# Editing a minibinder against a Bradyrhizobium DUF1508 domain-containing protein

The target was a DUF1508 domain-containing protein from Bradyrhizobium.

Target sequence: MTSSPNDHFVVTYQQGERPDRWSWEIRRRSKPLGIKMTGDGYQSDSAARFAGKQALADFLAELSKEEKLPRK

Starting binder: SSQLELELRALHKVFQRMLANAFELARKAESAGDKKEARIALANAEKNKDQFVELVKEGGIESEEILAYAQEMKDGVEELRAIVRAKQ

Backbone model:
């Protein structure tokens, strides 16, 4: 059974006290200790969100490929 | 063959693209700003490698292929670190 298309999502947050330092993180909704991927060092919330959404799209595309491979 | 293993395989491929971009950034860095960006890219690669390794451990993954991915990521981060440090 494959995971739901909405099981992974992006959050953004401001990193530390340095001004203009934003991060994105991919998290898994159904299990908090699941897949996590991050990016740091963006100058705005918008820049982090854009980059995180691209990373999520890449991850979902690769996951789809893995789910279709005949490994068993 | 668990869902976690499928996700780790996908994550490894995304990480390798992140790492390739970081190598390019580090090799091309010339200005102080470029070098700062390279250090940030190294920190990102390190953090993502650590998270992958931790998930493999927490998930009890015994797949030799995925364990090899973790080692490959460790080796790649070390190579990137060397390039970044050479530019300082």
């Amino acid at each position: 059974m494959t995971s739901s298309p909405n099981d992974h999502f992006v959050v953004t947050y401001q990193q530390g006290e340095r001004p203009d330092r934003w991060s994105w993180e991919i998290r898994r909704r159904s299990k908090p200790l699941g897949i996590k991927m991050t990016g740091d060092g963006y100058q705005s919330d918008s820049a982090a969100r854009f980059a995180g959404k691209q990373a999520l799209a890449d991850f979902l595309a690769e996951l789809s490929k893995e789910e279709k491979l005949p490994r068993k | 063959s668990s869902q976690l293993e499928l996700e780790l395989r996908a994550l490894h491929k995304v990480f390798q693209r992140m790492l390739a971009n970081a190598f390019e950034l580090a090799r091309k860095a010339e200005s102080a700003g470029d070098k700062k960006e390279a250090r940030i890219a190294l920190a990102n690669a390190e953090k993502n490698k650590d998270q992958f390794v931790e998930l493999v451990k927490e998930g009890g993954i015994e797949s030799e292929e995925i364990l090899a991915y973790a080692q490959e990521m460790k080796d790649g981060v070390e190579e990137l670190r060397a390039i970044v440090r050479a530019k300082q």

All structures and binding outcomes here were computed, and none was tested experimentally.

## Ala10Leu, Lys47Phe, Leu55Ile

These three binder edits sharply decreased predicted affinity. Leu10 met target Phe59, Glu62 and Leu63 as alanine had, and Phe47 still lay against target Thr38. Ile55 kept target Ile35 but lost Leu33 and Gly34. The binder shifted, perhaps because its first helix lacked room for leucine at position 10.

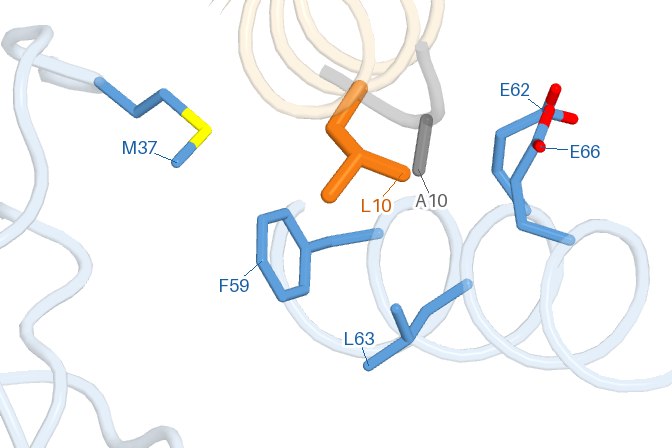
Ala10Leu near target Phe59, Glu62 and Leu63, with the old side chain gray, the new one orange and target residues blue. The close-ups each come from a single predicted structure, whose polar contacts are dashed; the text follows the consensus of the predictions, so the two can differ.

## Lys13Leu, Asn48Arg

The predicted effect of this pair was negative. Leu13 stayed beside target Glu62 without lysine's complementary charge. Arg48 preserved the hydrogen bond to the target's Thr38 backbone and reached Trp24 and Met37. However, binder Val14 and Met18 lost target Met37, possibly displaced by the longer arginine.

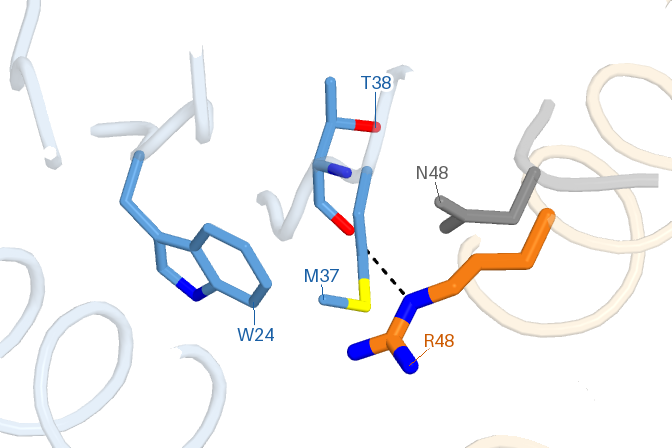
Asn48Arg with target Trp24, Met37 and Thr38.

## Glu7Asn, Arg9Asp, Asn48Leu

Together these were predicted to be strongly deleterious. Asn7 retained only target Ile35, giving up glutamate's bonds to His8 and Arg28 and its packing against Phe59 and Leu63. Asp9 formed a salt bridge with target Arg71 but sat near the like-charged Glu66. Leucine's side chain could not replace Asn48's hydrogen bond to the target backbone.

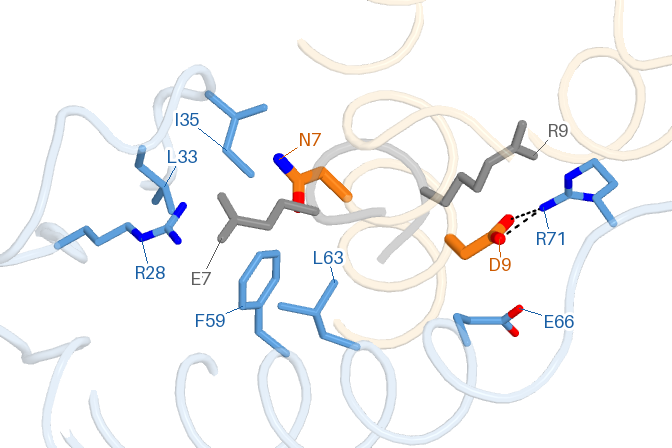
Glu7Asn and Arg9Asp with target Arg28, Ile35, Glu66 and Arg71.

## Lys13Pro, Asn44Tyr, Glu65Asn

Predicted affinity fell steeply with this set. Pro13 still touched target Glu62, but proline lacks a backbone amide hydrogen and may have strained the first helix. Tyr44 traded a hydrogen bond to the target's Asp40 backbone for bonds to Gln15 and Ser23. Asn65 lost the salt bridge to target Arg71.

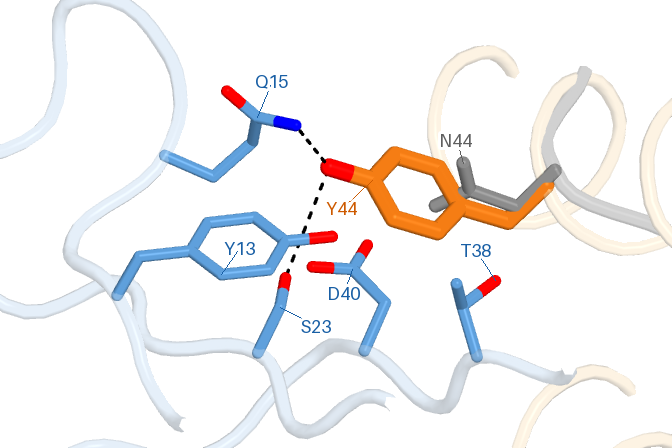
Asn44Tyr with target Gln15, Ser23 and Asp40, the old binder overlaid on the new pose.

## Phe15His, Glu65His

The two histidines had a negative predicted effect. His15, like phenylalanine, only grazed target Met37, and His65 lost the bridge to target Arg71. A more polar ring at position 15 may have disturbed the binder's own packing, though the contacts did not settle the cause.

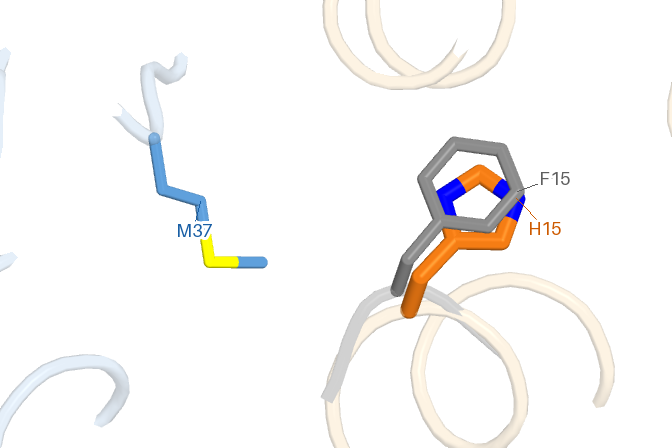
Phe15His beside target Met37.

## Glu7Leu, Met18Leu

Introducing these leucines decreased predicted affinity. Leu7 rested against target Arg28 and Leu63, but lost the salt bridge, the hydrogen bond to His8 and contact with Ile35 and Phe59. The shorter Leu18 scarcely reached target Met37, which methionine had packed against.

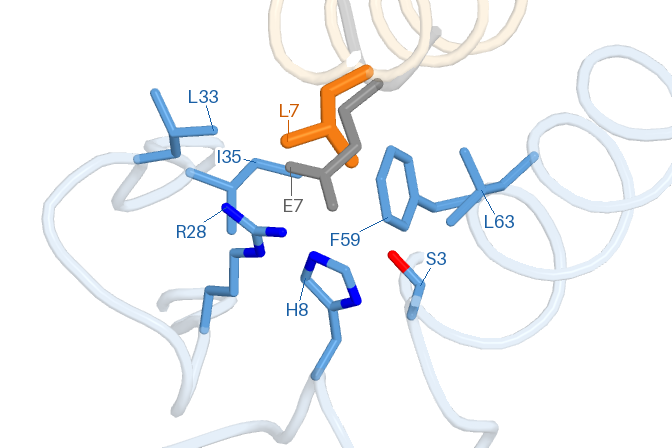
Glu7Leu with target His8, Arg28, Phe59 and Leu63.

## Leu4Met, Leu6Val, Glu65Gln

This design was predicted to be neutral and was not kept. Neither residue at position 4 held a steady target contact. Val6 kept target Glu66 and added Glu67. Gln65 gave up the bridge to target Arg71, suggesting it was dispensable, although a new one between binder Arg9 and target Glu66 may have compensated.

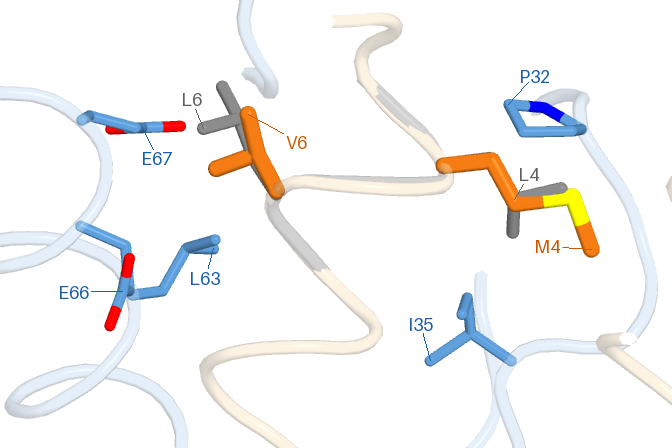
Leu6Val and Leu4Met with target Pro32, Ile35, Glu66 and Glu67.

## Ala10Tyr, Asn48Ser, Glu65Gly

The predicted effect of these edits was strongly negative, and no reliable binding arrangement emerged. Ala10 had sat against target Phe59, Glu62 and Leu63, where tyrosine plausibly could not fit. The changes to binder Asn48, which had bonded to the target backbone, and to helical Glu65 could also have contributed.

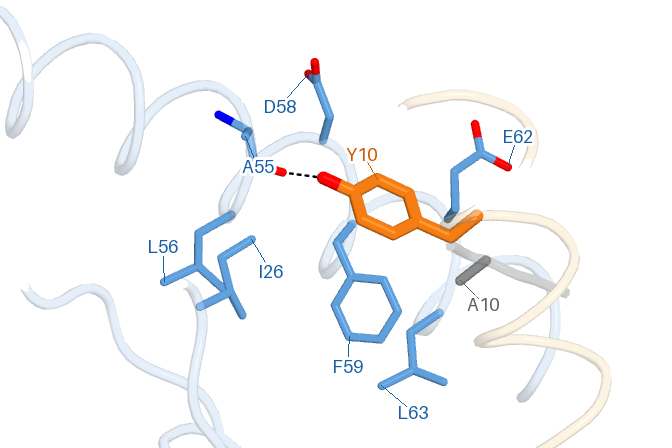
Ala10Tyr with target Phe59, Glu62 and Leu63.

## Gln3Glu, Glu7Ile, Met18Arg

Predicted affinity increased with this combination, which became the best design so far. Gln3 had only brushed the target, whereas Glu3 formed salt bridges with target Arg28 and Lys31 and a hydrogen bond to Ser3. Ile7 packed against target Arg28 and Phe59, without glutamate's repulsion from target Asp7. Arg18 left target Met37 for Trp24 and the Thr38 backbone.

Moving the acid to position 3 may have freed position 7 to be nonpolar while keeping the basic patch paired, but no edit was tested alone.

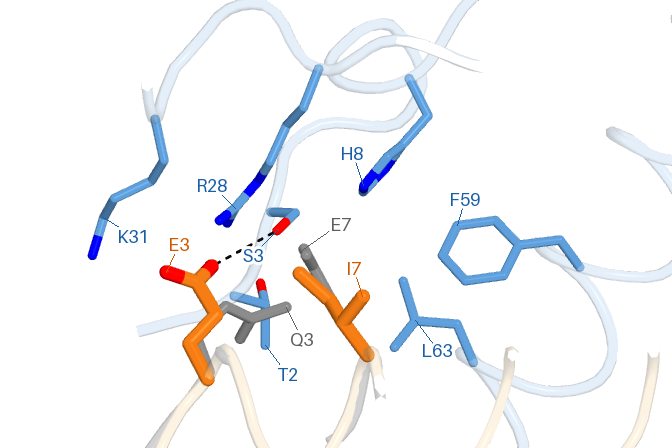
Glu7Ile and Gln3Glu with target Ser3, Arg28, Lys31 and Phe59.

## Ser1Asn, Lys13Leu, Arg17Glu

This trio was predicted to be deleterious. Asn1 remained marginal near target Arg71, and Leu13 again put an uncharged side chain against target Glu62. Glu17 replaced arginine's salt bridges to target Asp58 and Glu62 with a like charge near Asp58, probably a poor match for this acidic helix.

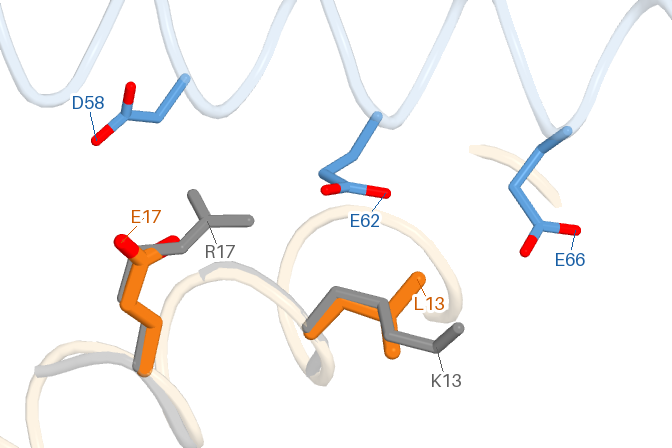
Lys13Leu and Arg17Glu with target Asp58, Glu62 and Glu66.

## Glu3Tyr, Arg9Gln, Glu58Leu

These edits left predicted affinity about the same and were set aside. Tyr3 lost the salt bridges but hydrogen-bonded to target Ser3 and Glu67 and packed against Arg28 and Leu63, apparently an even trade. Gln9 kept target Glu66 and left Arg71. Binder position 58 went from faint contact to no steady contact.

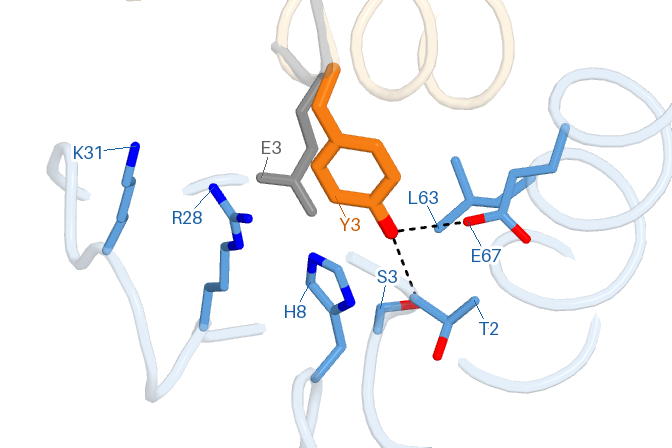
Glu3Tyr with target Ser3, Arg28, Lys31, Leu63 and Glu67.

## Leu11Ala, Leu55Ala

The two alanines were predicted to be beneficial and were carried forward in the best design so far. Ala11 kept target Met37 but lost Lys36 and Phe59, while Ala55 switched from target Lys36 to Ile35. Binder Leu4, Ile7 and Leu8 gained contact with target Gly34, Leu33 and Ile35, respectively. The smaller side chains probably let this target loop settle against the binder's first helix.

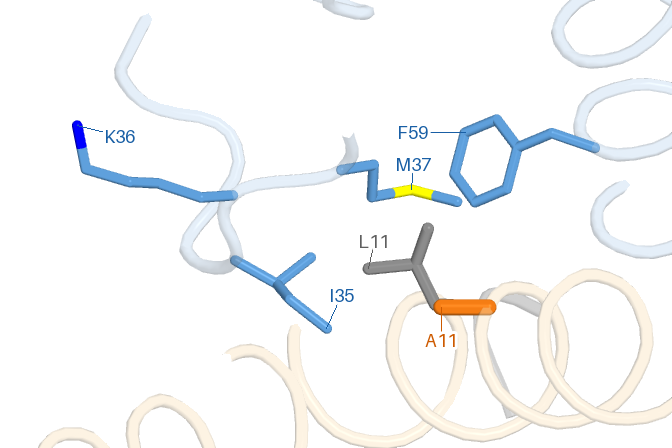
Leu11Ala with target Ile35, Lys36, Met37 and Phe59.

## Lys47Ala, Gln51Lys

The predicted effect of this pair was neutral, so it was not adopted. Ala47 lost the salt bridge to target Asp40. Lys51 stayed against target Lys36 but dropped the hydrogen bond to Thr38. Neither polar link from the binder's second helix appeared essential.

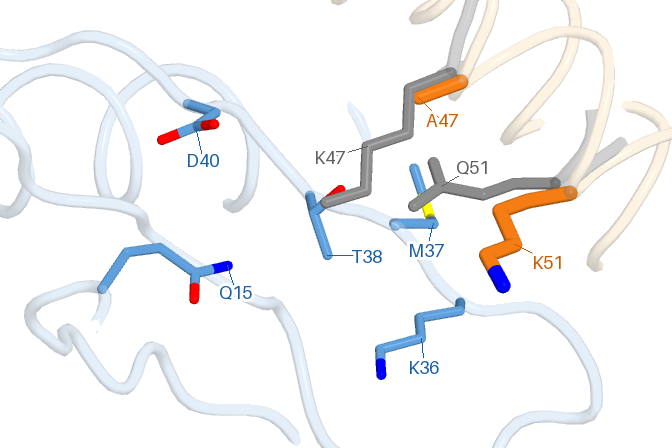
Gln51Lys and Lys47Ala with target Lys36, Thr38 and Asp40.

## Ala11Leu, Gln51Phe, Ala55Leu

With these edits, predicted affinity decreased greatly. Leu11 contacted target Ile35 and Phe59 instead of Met37, and Leu55 met target Leu33 instead of Ile35. Phe51 lost the hydrogen bond to target Thr38. Binder Leu4, Ile7 and Leu8 all lost their newly gained loop contacts, supporting the idea that the loop needed room, although phenylalanine may have added to the penalty.

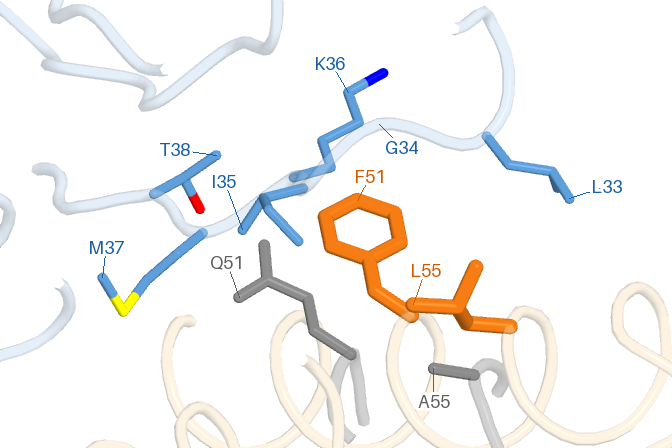
Gln51Phe and Ala55Leu with target Leu33, Ile35, Lys36 and Thr38.

## Arg18Ala, Lys47Ala

Trimming both side chains made little predicted difference, and the design was not kept. Binder Arg18 by then only skimmed target Trp24 and the Thr38 strand, so alanine removed little. The bridge from binder Lys47 to target Asp40 again seemed expendable.

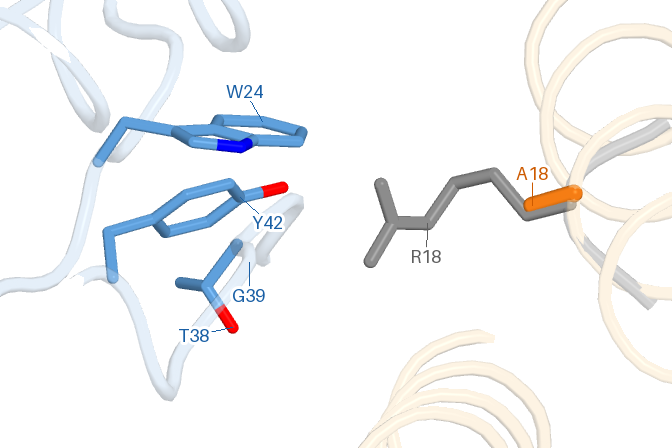
Arg18Ala with target Trp24, Thr38, Gly39 and Tyr42.

## Ile7Arg, Arg17Gln

These edits were predicted to be neutral and were not retained. Arg7 kept target Leu33 and Phe59 and added Leu63 and a hydrogen bond to His8, perhaps offsetting its like charge near Arg28. Gln17 exchanged the salt bridges for a hydrogen bond to target Glu62. Unlike glutamate, it brought no negative charge to the acidic helix.

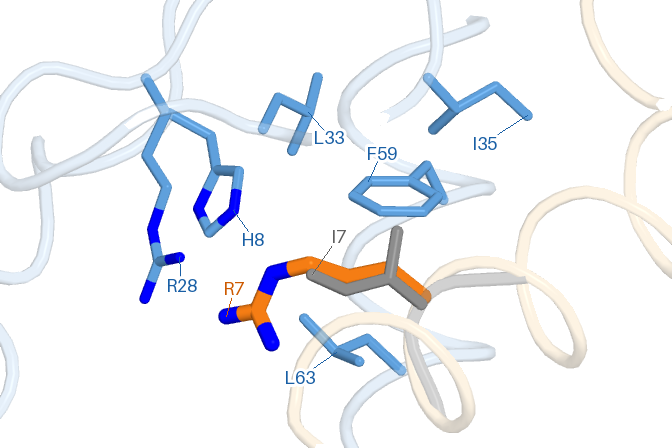
Ile7Arg with target His8, Arg28, Leu33, Phe59 and Leu63.

## Val14Arg, Gln51Lys, Ala55Ile

This set had a large negative predicted effect and yielded no dependable pose. Binder Val14 had nestled against target Met37, Asp58 and Phe59, and Ala55 against target Ile35. Lys51 had been tolerated earlier, so a bulky charge at position 14 or crowding at 55 was the likelier cause.

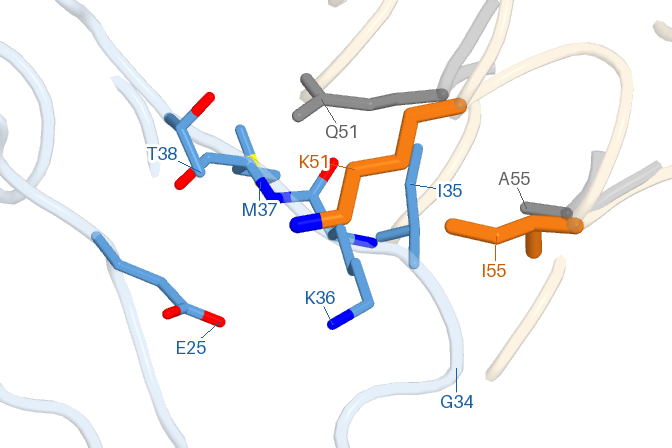
Gln51Lys and Ala55Ile with target Ile35, Lys36 and Thr38, the variant overlaid on the earlier design's pose.

## Arg9Gly, Lys36Leu

Predicted affinity was essentially unchanged by this pair, and the best design so far stood. Gly9 lost most packing against target Glu66 and Arg71, but also shed the repulsion from Arg71, so the effects may have cancelled. Binder Leu36 only grazed target Arg21, where lysine had made no steady contact.

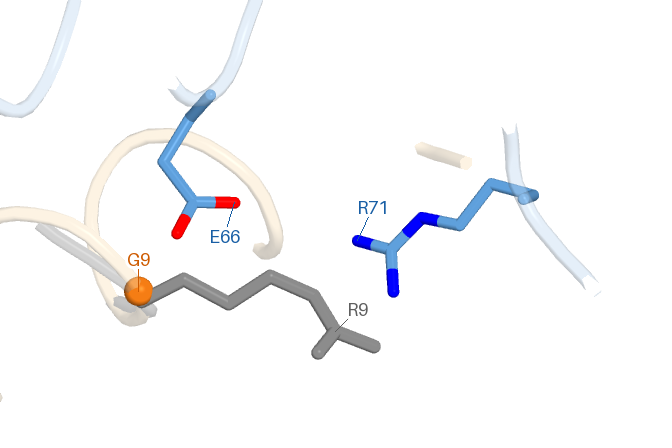
Arg9Gly with target Glu66 and Arg71.

## Ile7His, Ala11Pro, Arg18Leu

Combined, these were predicted to be deleterious. His7 kept target Leu33 but exchanged Phe59 for Arg28 and Leu63, and Leu18 stayed peripheral. Pro11 added target Ile35 and Phe59, yet binder Val14 and Phe15 lost target Met37, and Phe15 also lost Ile35. Proline may have distorted the helix carrying them.

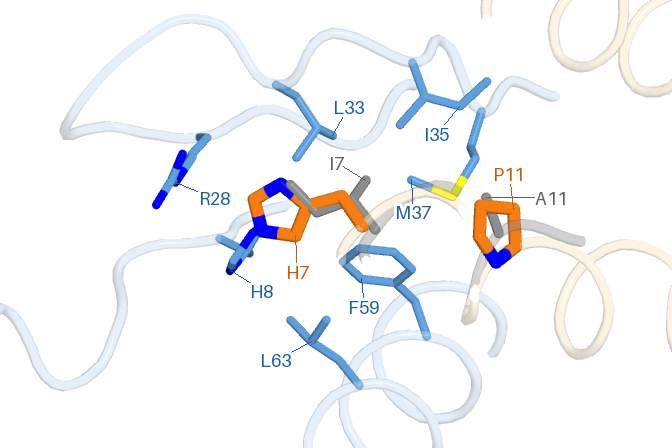
Ile7His and Ala11Pro with target Leu33, Ile35, Met37 and Phe59.

## The best design and what the target favored

The overall best design carried Gln3Glu, Glu7Ile, Leu11Ala, Met18Arg and Leu55Ala. Its interface was confidently modelled, and its predicted affinity was far above that of the starting binder.

Final binder: SSELELILRAAHKVFQRRLANAFELARKAESAGDKKEARIALANAEKNKDQFVEAVKEGGIESEEILAYAQEMKDGVEELRAIVRAKQ

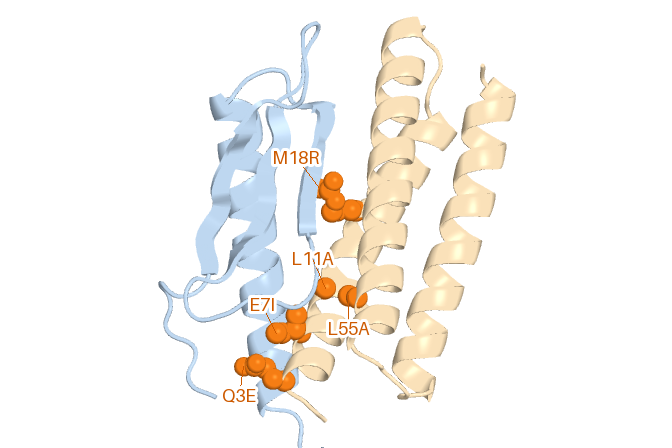
The final complex, with the target pale blue, the binder pale orange and side chains changed from the start as orange spheres.

The predictions favored a close nonpolar fit against target Leu33, Ile35, Met37 and Phe59. Binder Ile7, Leu8, Val14, Phe15 and Phe52 supplied the packing, while alanines at 10, 11 and 55 appeared to provide room. Position 7 also accepted arginine.

Around this core, the predictions favored glutamate or tyrosine at binder position 3, facing target Arg28, and Lys13 with Arg17 or Gln17 facing the target's acidic helix. Binder Asn44 and Asn48 hydrogen-bonded to the backbone of target Asp40 and Thr38, and every design replacing either fared worse. Binder positions 9, 18, 47 and 65 tolerated some substitutions.

Because edits came in groups, the rules for individual positions remained inferences. The predictions argued for avoiding larger side chains at binder positions 10, 11 and 55, arginine at 14, an acid at 17 and proline within the first helix.